# Shaping a minibinder against a DUF3297 protein

An arginine on a loop, flanked by an aspartate and a phenylalanine, is the landmark of this site on the DUF3297 domain-containing protein from Zavarzinia. The site also includes strands bearing hydrophobic side chains, with lysines nearby.

Target sequence: MSDSLPDRLSTNPKSPYYDEELLKRGIGIRFKGVEKTNVDEYCISEGWIRVAAGNARDRFGNPLTILLKGPVEPFLRDSQEG

Starting design, a helical minibinder of 91 residues: SNGDIAYIINFAIALEQMEPDDMESYEISKEQRRELIDALRELSRSMKDRKIRRIASKLIRKLEGGRATAKTLIADLTELIAEIAKANLQD

Co-folded model of the target and the binder:
Amino acid sequence: MSDSLPDRLSTNPKSPYYDEELLKRGIGIRFKGVEKTNVDEYCISEGWIRVAAGNARDRFGNPLTILLKGPVEPFLRDSQEG
Amino acid sequence: SNGDIAYIINFAIALEQMEPDDMESYEISKEQRRELIDALRELSRSMKDRKIRRIASKLIRKLEGGRATAKTLIADLTELIAEIAKANLQD
Repeated sequence: MSDSLPDRLSTNPKSPYYDEELLKRGIGIRFKGVEKTNVDEYCISEGWIRVAAGNARDRFGNPLTILLKGPVEPFLRDSQEG
Repeated sequence: SNGDIAYIINFAIALEQMEPDDMESYEISKEQRRELIDALRELSRSMKDRKIRRIASKLIRKLEGGRATAKTLIADLTELIAEIAKANLQD
């Protein structure tokens, strides 16, 4: 069942890849075959995810994130994302 | 400043908390590279310690030259943080 998840999706409202309605459906991410949590953005075609680093913050109070390169598989959680 | 030191510490913690398999997948983003370089430059200006300046300069060169892997960043940042702690305790 391949719903049409976009190639790239961001949780940042200022990003052109932000999609509030899709994010409300609950999105899971597998990275290199392992489910990752705290993913802020992914891109399938470029092969990366951006993940929040625990409670770390930058000097503006935004979550500090790290970029990981590798195979990405997003999926919809039937409202169990949470 | 203290904000720059906190950012450097938080960055090192974020890298150290990665799973081992993820360290080889890590790439610093262009924005984070610029922000880390800026913090390191400010640290060098504010802390006149010779060892701190040397390590910060090494980190900046690696970041600007595209040679900054997770492993090398962790090593250099860990050394930098230790020298900052030593400098603060000696005052």

All structures and binding effects described here are computed, and none is measured. Each round makes one substitution in the template, meaning the best design so far.

## The arginine loop

Round 1. Binder Glu35, in helix 3, lies near the like-charged target Asp58. If the template acquires E35D, which way does binding move?

Prediction: Upward, most likely. Asp35 makes a backbone hydrogen bond with target Arg59, and its shorter side chain may ease repulsion from Asp58. E35D enters the template.

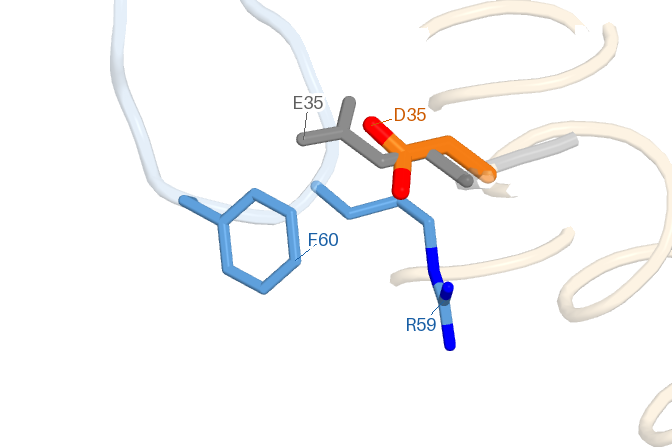
E35D beside target Arg59 and Phe60, with the old side chain gray, the new one orange and target residues blue. Each close-up shows one of several predicted models, with close polar atoms joined by dashes; only those that persist from model to model count as bonds in the text.

Round 2. Binder Asp4, in helix 1, forms a salt bridge with target Arg59. Is binding preserved in the D4L variant?

Prediction: Preserved and improved. Leu4 only grazes Arg59, which now pairs with binder Glu42, while binder Asp35 loses its hydrogen bond and sits near target Asp58. The arginine's change of partner may account for part of the gain. D4L joins the template.

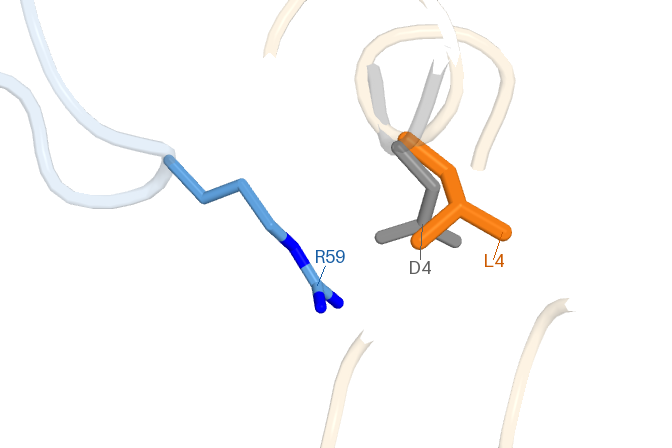
D4L beside target Arg59.

Round 3. Binder Asp38, in helix 3, brushes target Arg59. Is the effect of D38P on affinity positive, negative or null?

Prediction: Strongly negative. Pro38 rests against Arg59, but the bridge from binder Glu42 is lost. Proline lacks the amide hydrogen that a helix needs, so it probably distorts this segment.

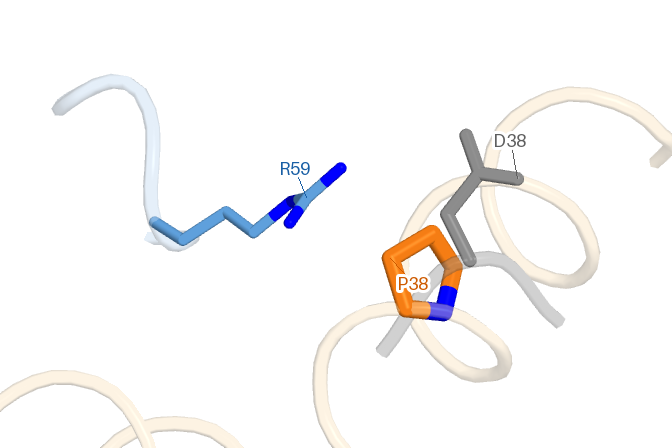
D38P beside target Arg59.

## The strands and their lysines

Round 4. Binder Tyr26, in a loop, lies against target Ile66. Is it true that Y26F would leave binding unaffected?

Prediction: Yes, essentially unaffected. Phe26 still covers Ile66, suggesting that the hydroxyl is dispensable. Binder Asp35 and Ala39 gain contact with target Phe60 and Arg59, respectively, without evident benefit. The template keeps Tyr26.

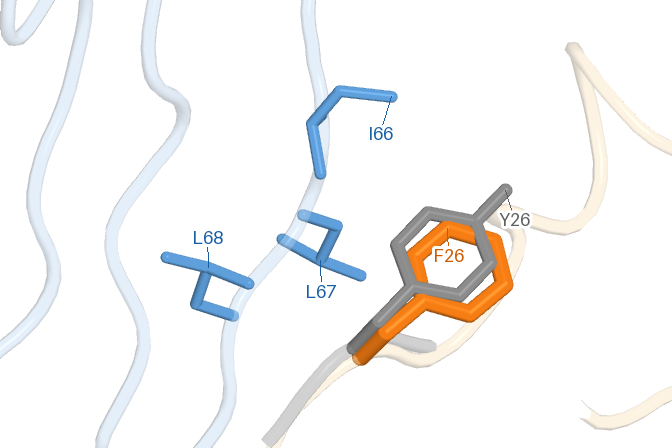
Y26F with target Ile66, Leu67 and Leu68.

Round 5. Binder Ser25, in helix 2, nestles against target Phe31 and Leu68 and hydrogen-bonds to Lys32 and the Lys69 backbone. Does S25E reduce affinity?

Prediction: Yes, sharply. Glu25 forms a salt bridge with Lys32 and keeps the backbone-to-backbone bond with Lys69, but loses the Leu68 contact and serine's side-chain bond to the Lys69 backbone. A small hydroxyl group seems to fit here better than a long acid.

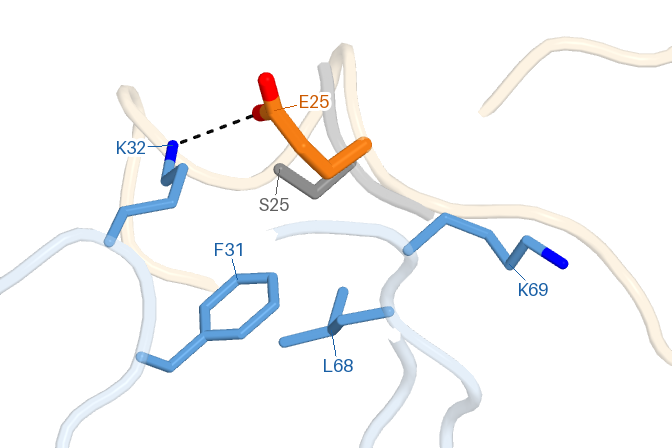
S25E among target Phe31, Lys32, Leu68 and Lys69.

Round 6. Binder Asp22, in helix 2, forms a salt bridge with target Lys36 and touches Leu68. Could D22A give the binder a tighter hold?

Prediction: No, a much looser hold. Ala22 still meets Leu68 but cannot pair with Lys36, which points to the carboxylate as the important feature.

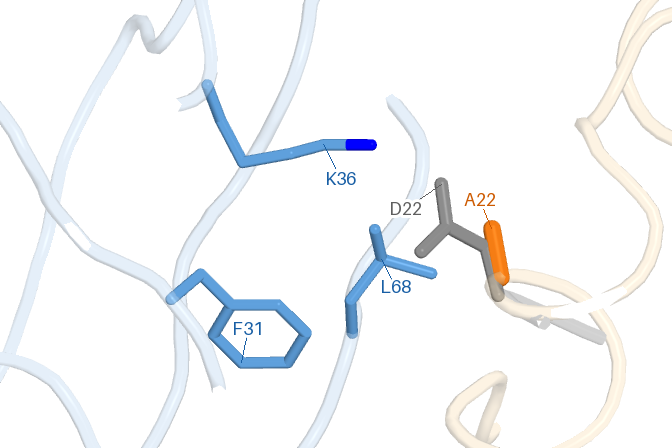
D22A with target Phe31, Lys36 and Leu68.

## Helix 1 beside the arginine loop

Round 7. Binder Leu4 makes glancing contact with target Arg59. Supposing the template takes on L4M, in which direction does binding go?

Prediction: Downward, most likely. Met4 touches Arg59 just as lightly, so the contacts do not explain the loss.

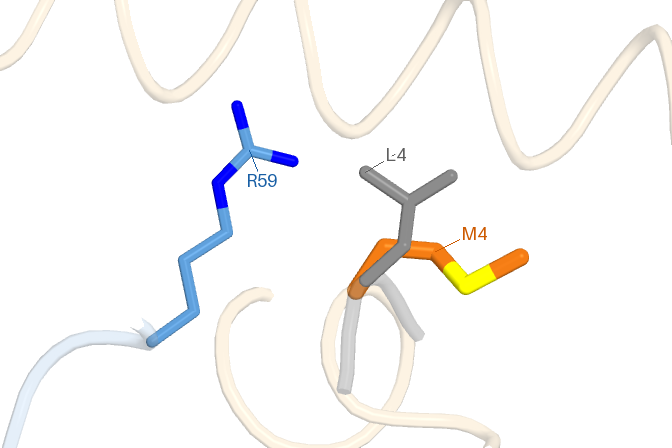
L4M beside target Arg59.

Round 8. Binder Tyr7, in helix 1, lies against target Asp58 and Arg59. Does the Y7L variant preserve binding?

Prediction: No, it is greatly reduced. Leu7 hardly reaches Arg59, the bridge from binder Glu42 disappears, and binder Asp35 is no longer near Asp58. The broad aromatic ring may support the target loop in a way that leucine cannot.

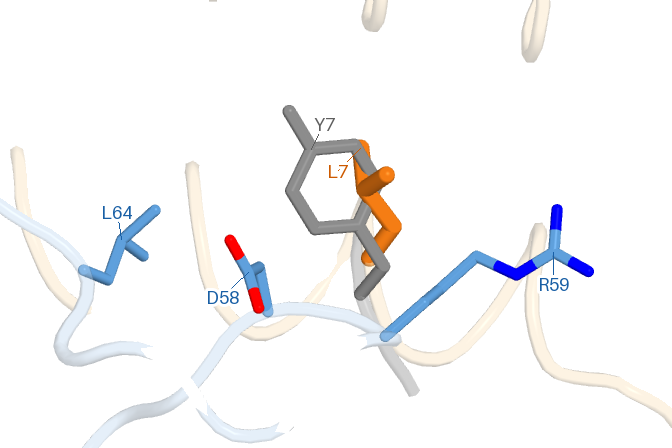
Y7L with target Asp58, Arg59 and Leu64.

## Along the strand surface

Round 9. Binder Glu19, in a loop, skims target Lys36. Is the effect of E19D on affinity positive, negative or null?

Prediction: Null. Asp19 forms a salt bridge with Lys36, and binder Asp22 gains one with target Lys32. Such ion pairs may only just repay the cost of shedding water. Glu19 stays.

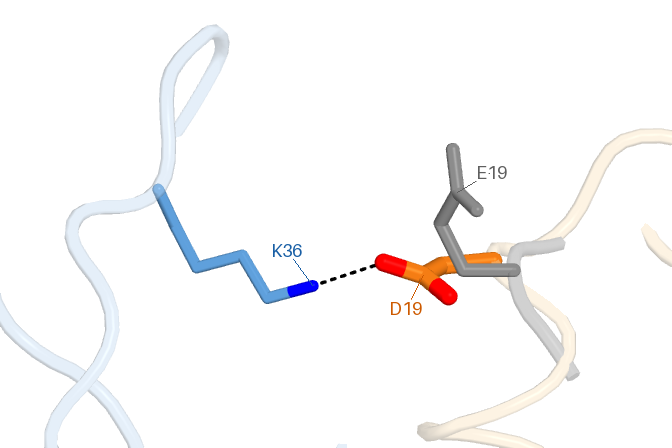
E19D beside target Lys36.

Round 10. Binder Met18, in the same loop, rests on target Ile66. Is it true that M18V would leave binding unchanged?

Prediction: Yes, essentially unchanged. Val18 keeps the Ile66 contact, though binder Ala14 loses it. Binder Asn10 hydrogen-bonds to the target Arg57 backbone, binder Gln17 meets target Ala53, and binder Asp22 pairs with target Lys32. The gains and the loss may cancel, and Met18 stays.

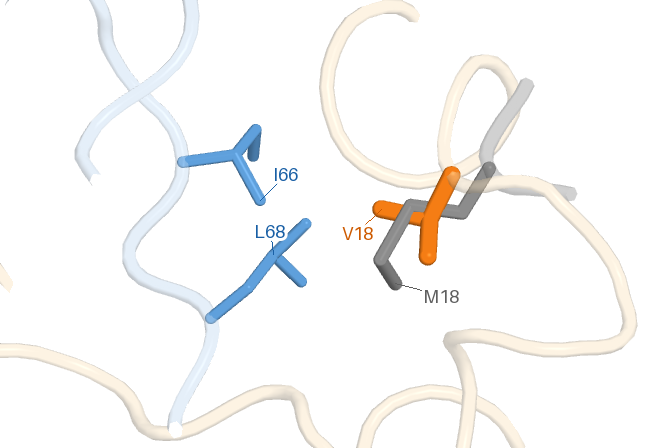
M18V with target Ile66 and Leu68.

Round 11. Binder Gln32, in helix 3, hydrogen-bonds to the backbone of target Thr65. Does Q32N reduce affinity?

Prediction: No, it leaves affinity about as it is. The shorter amide makes the same bond, which probably explains the tolerance, and binder Ser29 gains contact with target Leu67. The template retains Gln32.

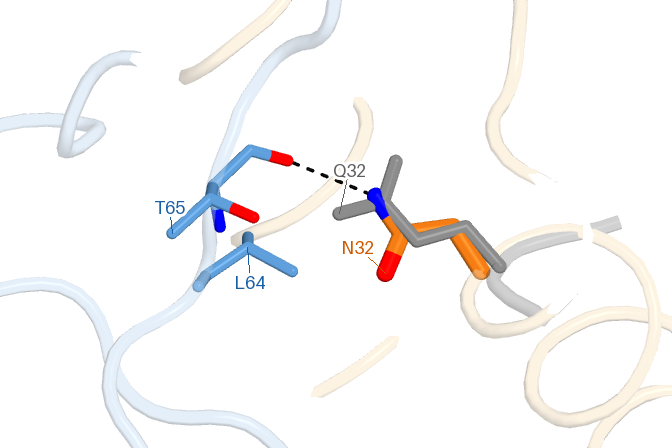
Q32N with target Leu64 and Thr65.

Round 12. Binder Glu27, in a loop, shares a backbone-to-backbone hydrogen bond with target Leu67 and leans on Lys69. Could E27R tighten the binder's hold?

Prediction: No, the hold stays similar. Arg27 keeps both contacts despite the reversed charge, so charge appears to matter little here. Glu27 remains.

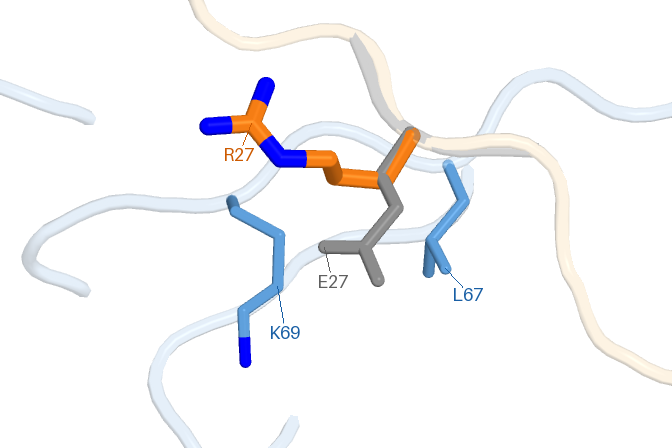
E27R with target Leu67 and Lys69.

Round 13. Binder Ala14, in helix 1, sits against target Ile66. Were the template to acquire A14G, which way would binding move?

Prediction: Downward, most likely. Gly14 makes only faint contact with target Ala53 and Ile66. Removing the methyl group probably loosens the packing, and glycine may also destabilize the helix.

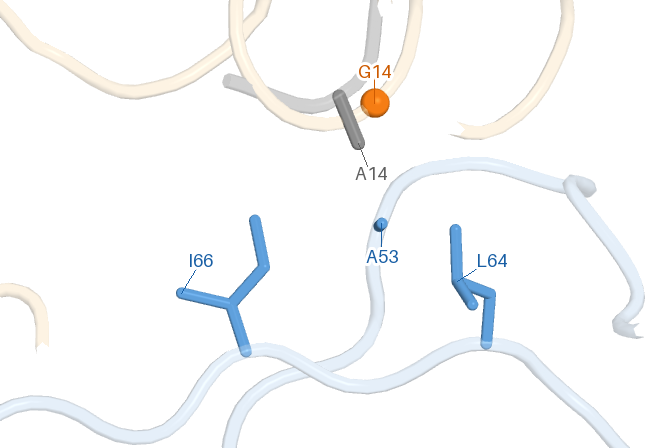
A14G with target Ala53, Leu64 and Ile66.

Round 14. The template still has Ala14 against target Ile66. Is binding preserved in the A14F variant?

Prediction: No, it falls steeply. Phe14 contacts target Ala53 and Ile66, but binder Met18 loses its place on Ile66. The ring seems too bulky for this space and crowds out a neighbor.

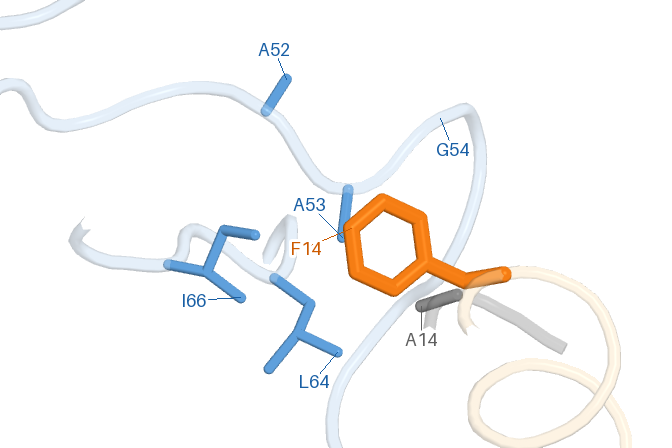
A14F with target Ala53, Leu64 and Ile66.

## Helix 3 and the preceding loop

Round 15. Binder Ala39, in helix 3, lightly touches target Arg59. Is the effect of A39D on affinity positive, negative or null?

Prediction: Negative. Asp39 forms a salt bridge with Arg59, while binder Glu42 loses its own. The new acid apparently replaces a better pairing, and moving binder Asp35 out of range of target Asp58 does not compensate.

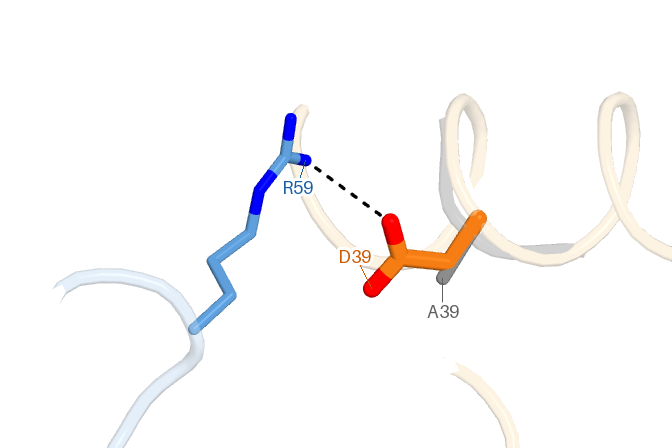
A39D beside target Arg59.

Round 16. Binder Glu27 bonds through its backbone to target Leu67 and lies along Lys69. Is it true that E27N would leave binding unaffected?

Prediction: No, binding would drop. Asn27 retains both contacts, so they offer no explanation. Since arginine is tolerated, the position may prefer a long side chain of either charge.

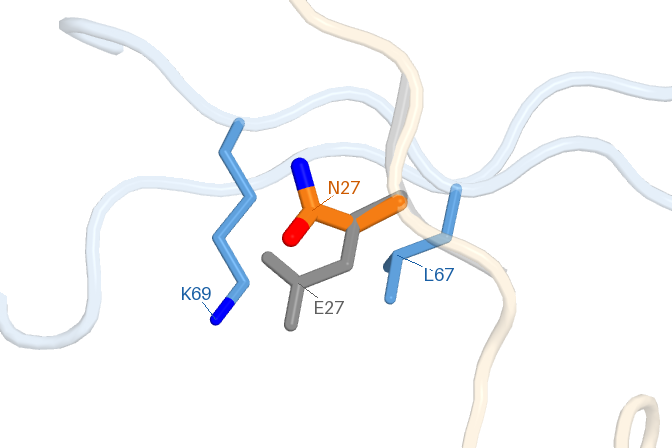
E27N with target Leu67 and Lys69.

## Helices 4, 1 and 2

Round 17. Binder Arg50, in helix 4, has no lasting contact with the target. Does R50S reduce affinity?

Prediction: No, affinity stays about level. Ser50 does not engage the target either, which probably explains the indifference. Arg50 is kept.

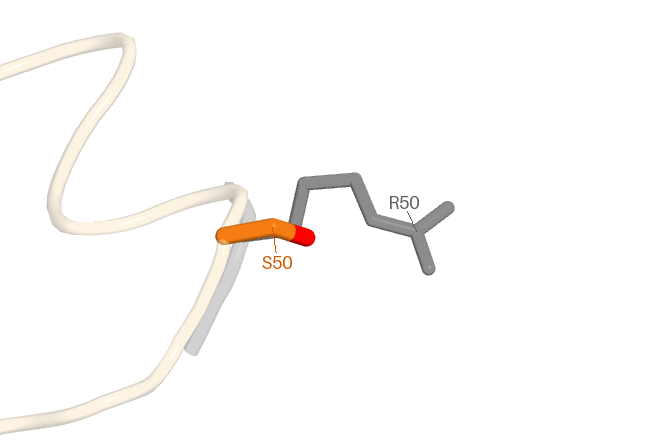
R50S, with no target residue near enough to be drawn.

Round 18. Binder Leu4, in helix 1, just reaches target Arg59. Could L4K give the binder a tighter hold?

Prediction: No, a far looser one. Lys4 makes no persistent contact with the target. A positive charge near Arg59 is plausibly repelled, and leucine's hydrophobic character is lost as well.

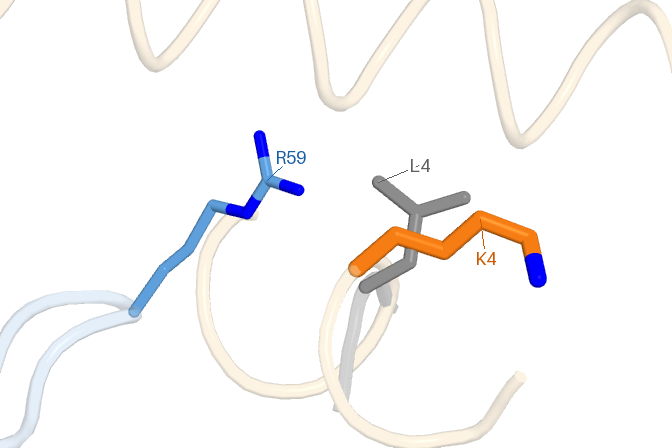
L4K beside target Arg59.

Round 19. Binder Asp22, in helix 2, pairs with target Lys36 and contacts Leu68. If the template acquires D22R, where does binding go?

Prediction: Steeply downward, most likely. The complex cannot be modelled reliably, so no new contacts can be described. Arginine presumably forfeits the salt bridge, as alanine does, while adding bulk and a like charge near Lys36.

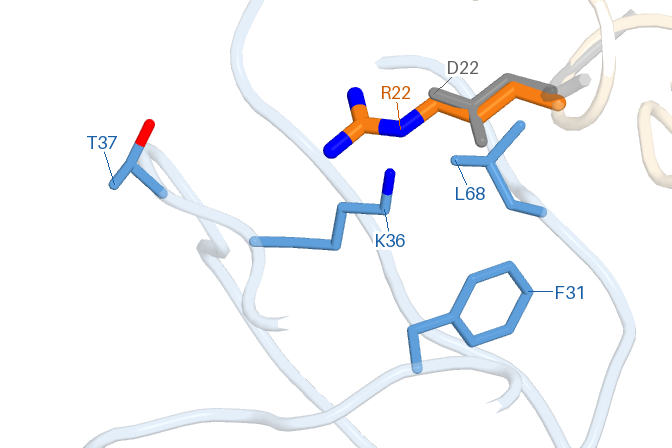
D22R with target Phe31, Lys36, Thr37 and Leu68.

## The whole interface

The best design is E35D+D4L, which is predicted to bind better than the starting design and has a confidently modelled interface.

Final sequence: SNGLIAYIINFAIALEQMEPDDMESYEISKEQRRDLIDALRELSRSMKDRKIRRIASKLIRKLEGGRATAKTLIADLTELIAEIAKANLQD

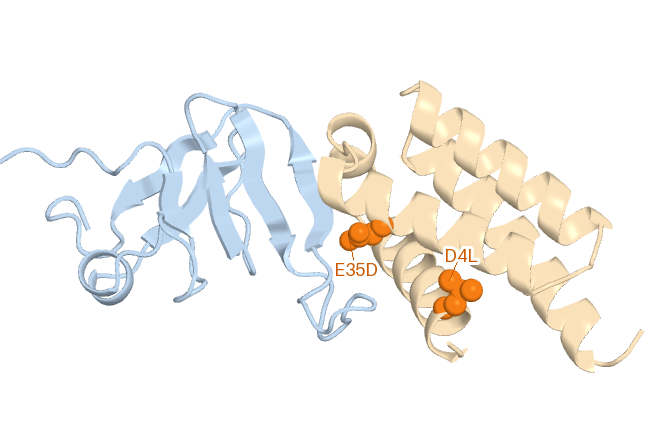
The whole final complex, with the target pale blue, the binder pale orange and the side chains changed by E35D+D4L as orange spheres.

Around target Asp58 and Arg59, the predictions favor a binder with the aromatic ring of Tyr7, aspartate over glutamate at position 35, and leucine at position 4 over aspartate, methionine or lysine. Binder Glu42 appears to be a good partner for Arg59. Every substitution that breaks this pair lowers predicted binding, although Glu42 itself is never substituted.

Along the strands, the predictions favor an acid at binder position 22 facing target Lys36, and a small hydrogen-bonding serine at 25 beside the target Lys69 backbone. Target Ile66 is best met by alanine at binder position 14, with more freedom at 18 (methionine or valine) and 26 (tyrosine or phenylalanine). Binder position 27 accepts a long side chain of either charge, and position 32 accepts either amide.

The changes to avoid in the binder, according to the predictions, are proline at 38, glycine or a bulky ring at 14, positive charge at 4 or 22, asparagine at 27, and new acids at 25 or 39. An added salt bridge does not by itself raise predicted affinity for this target, so each needs weighing against the contacts it displaces.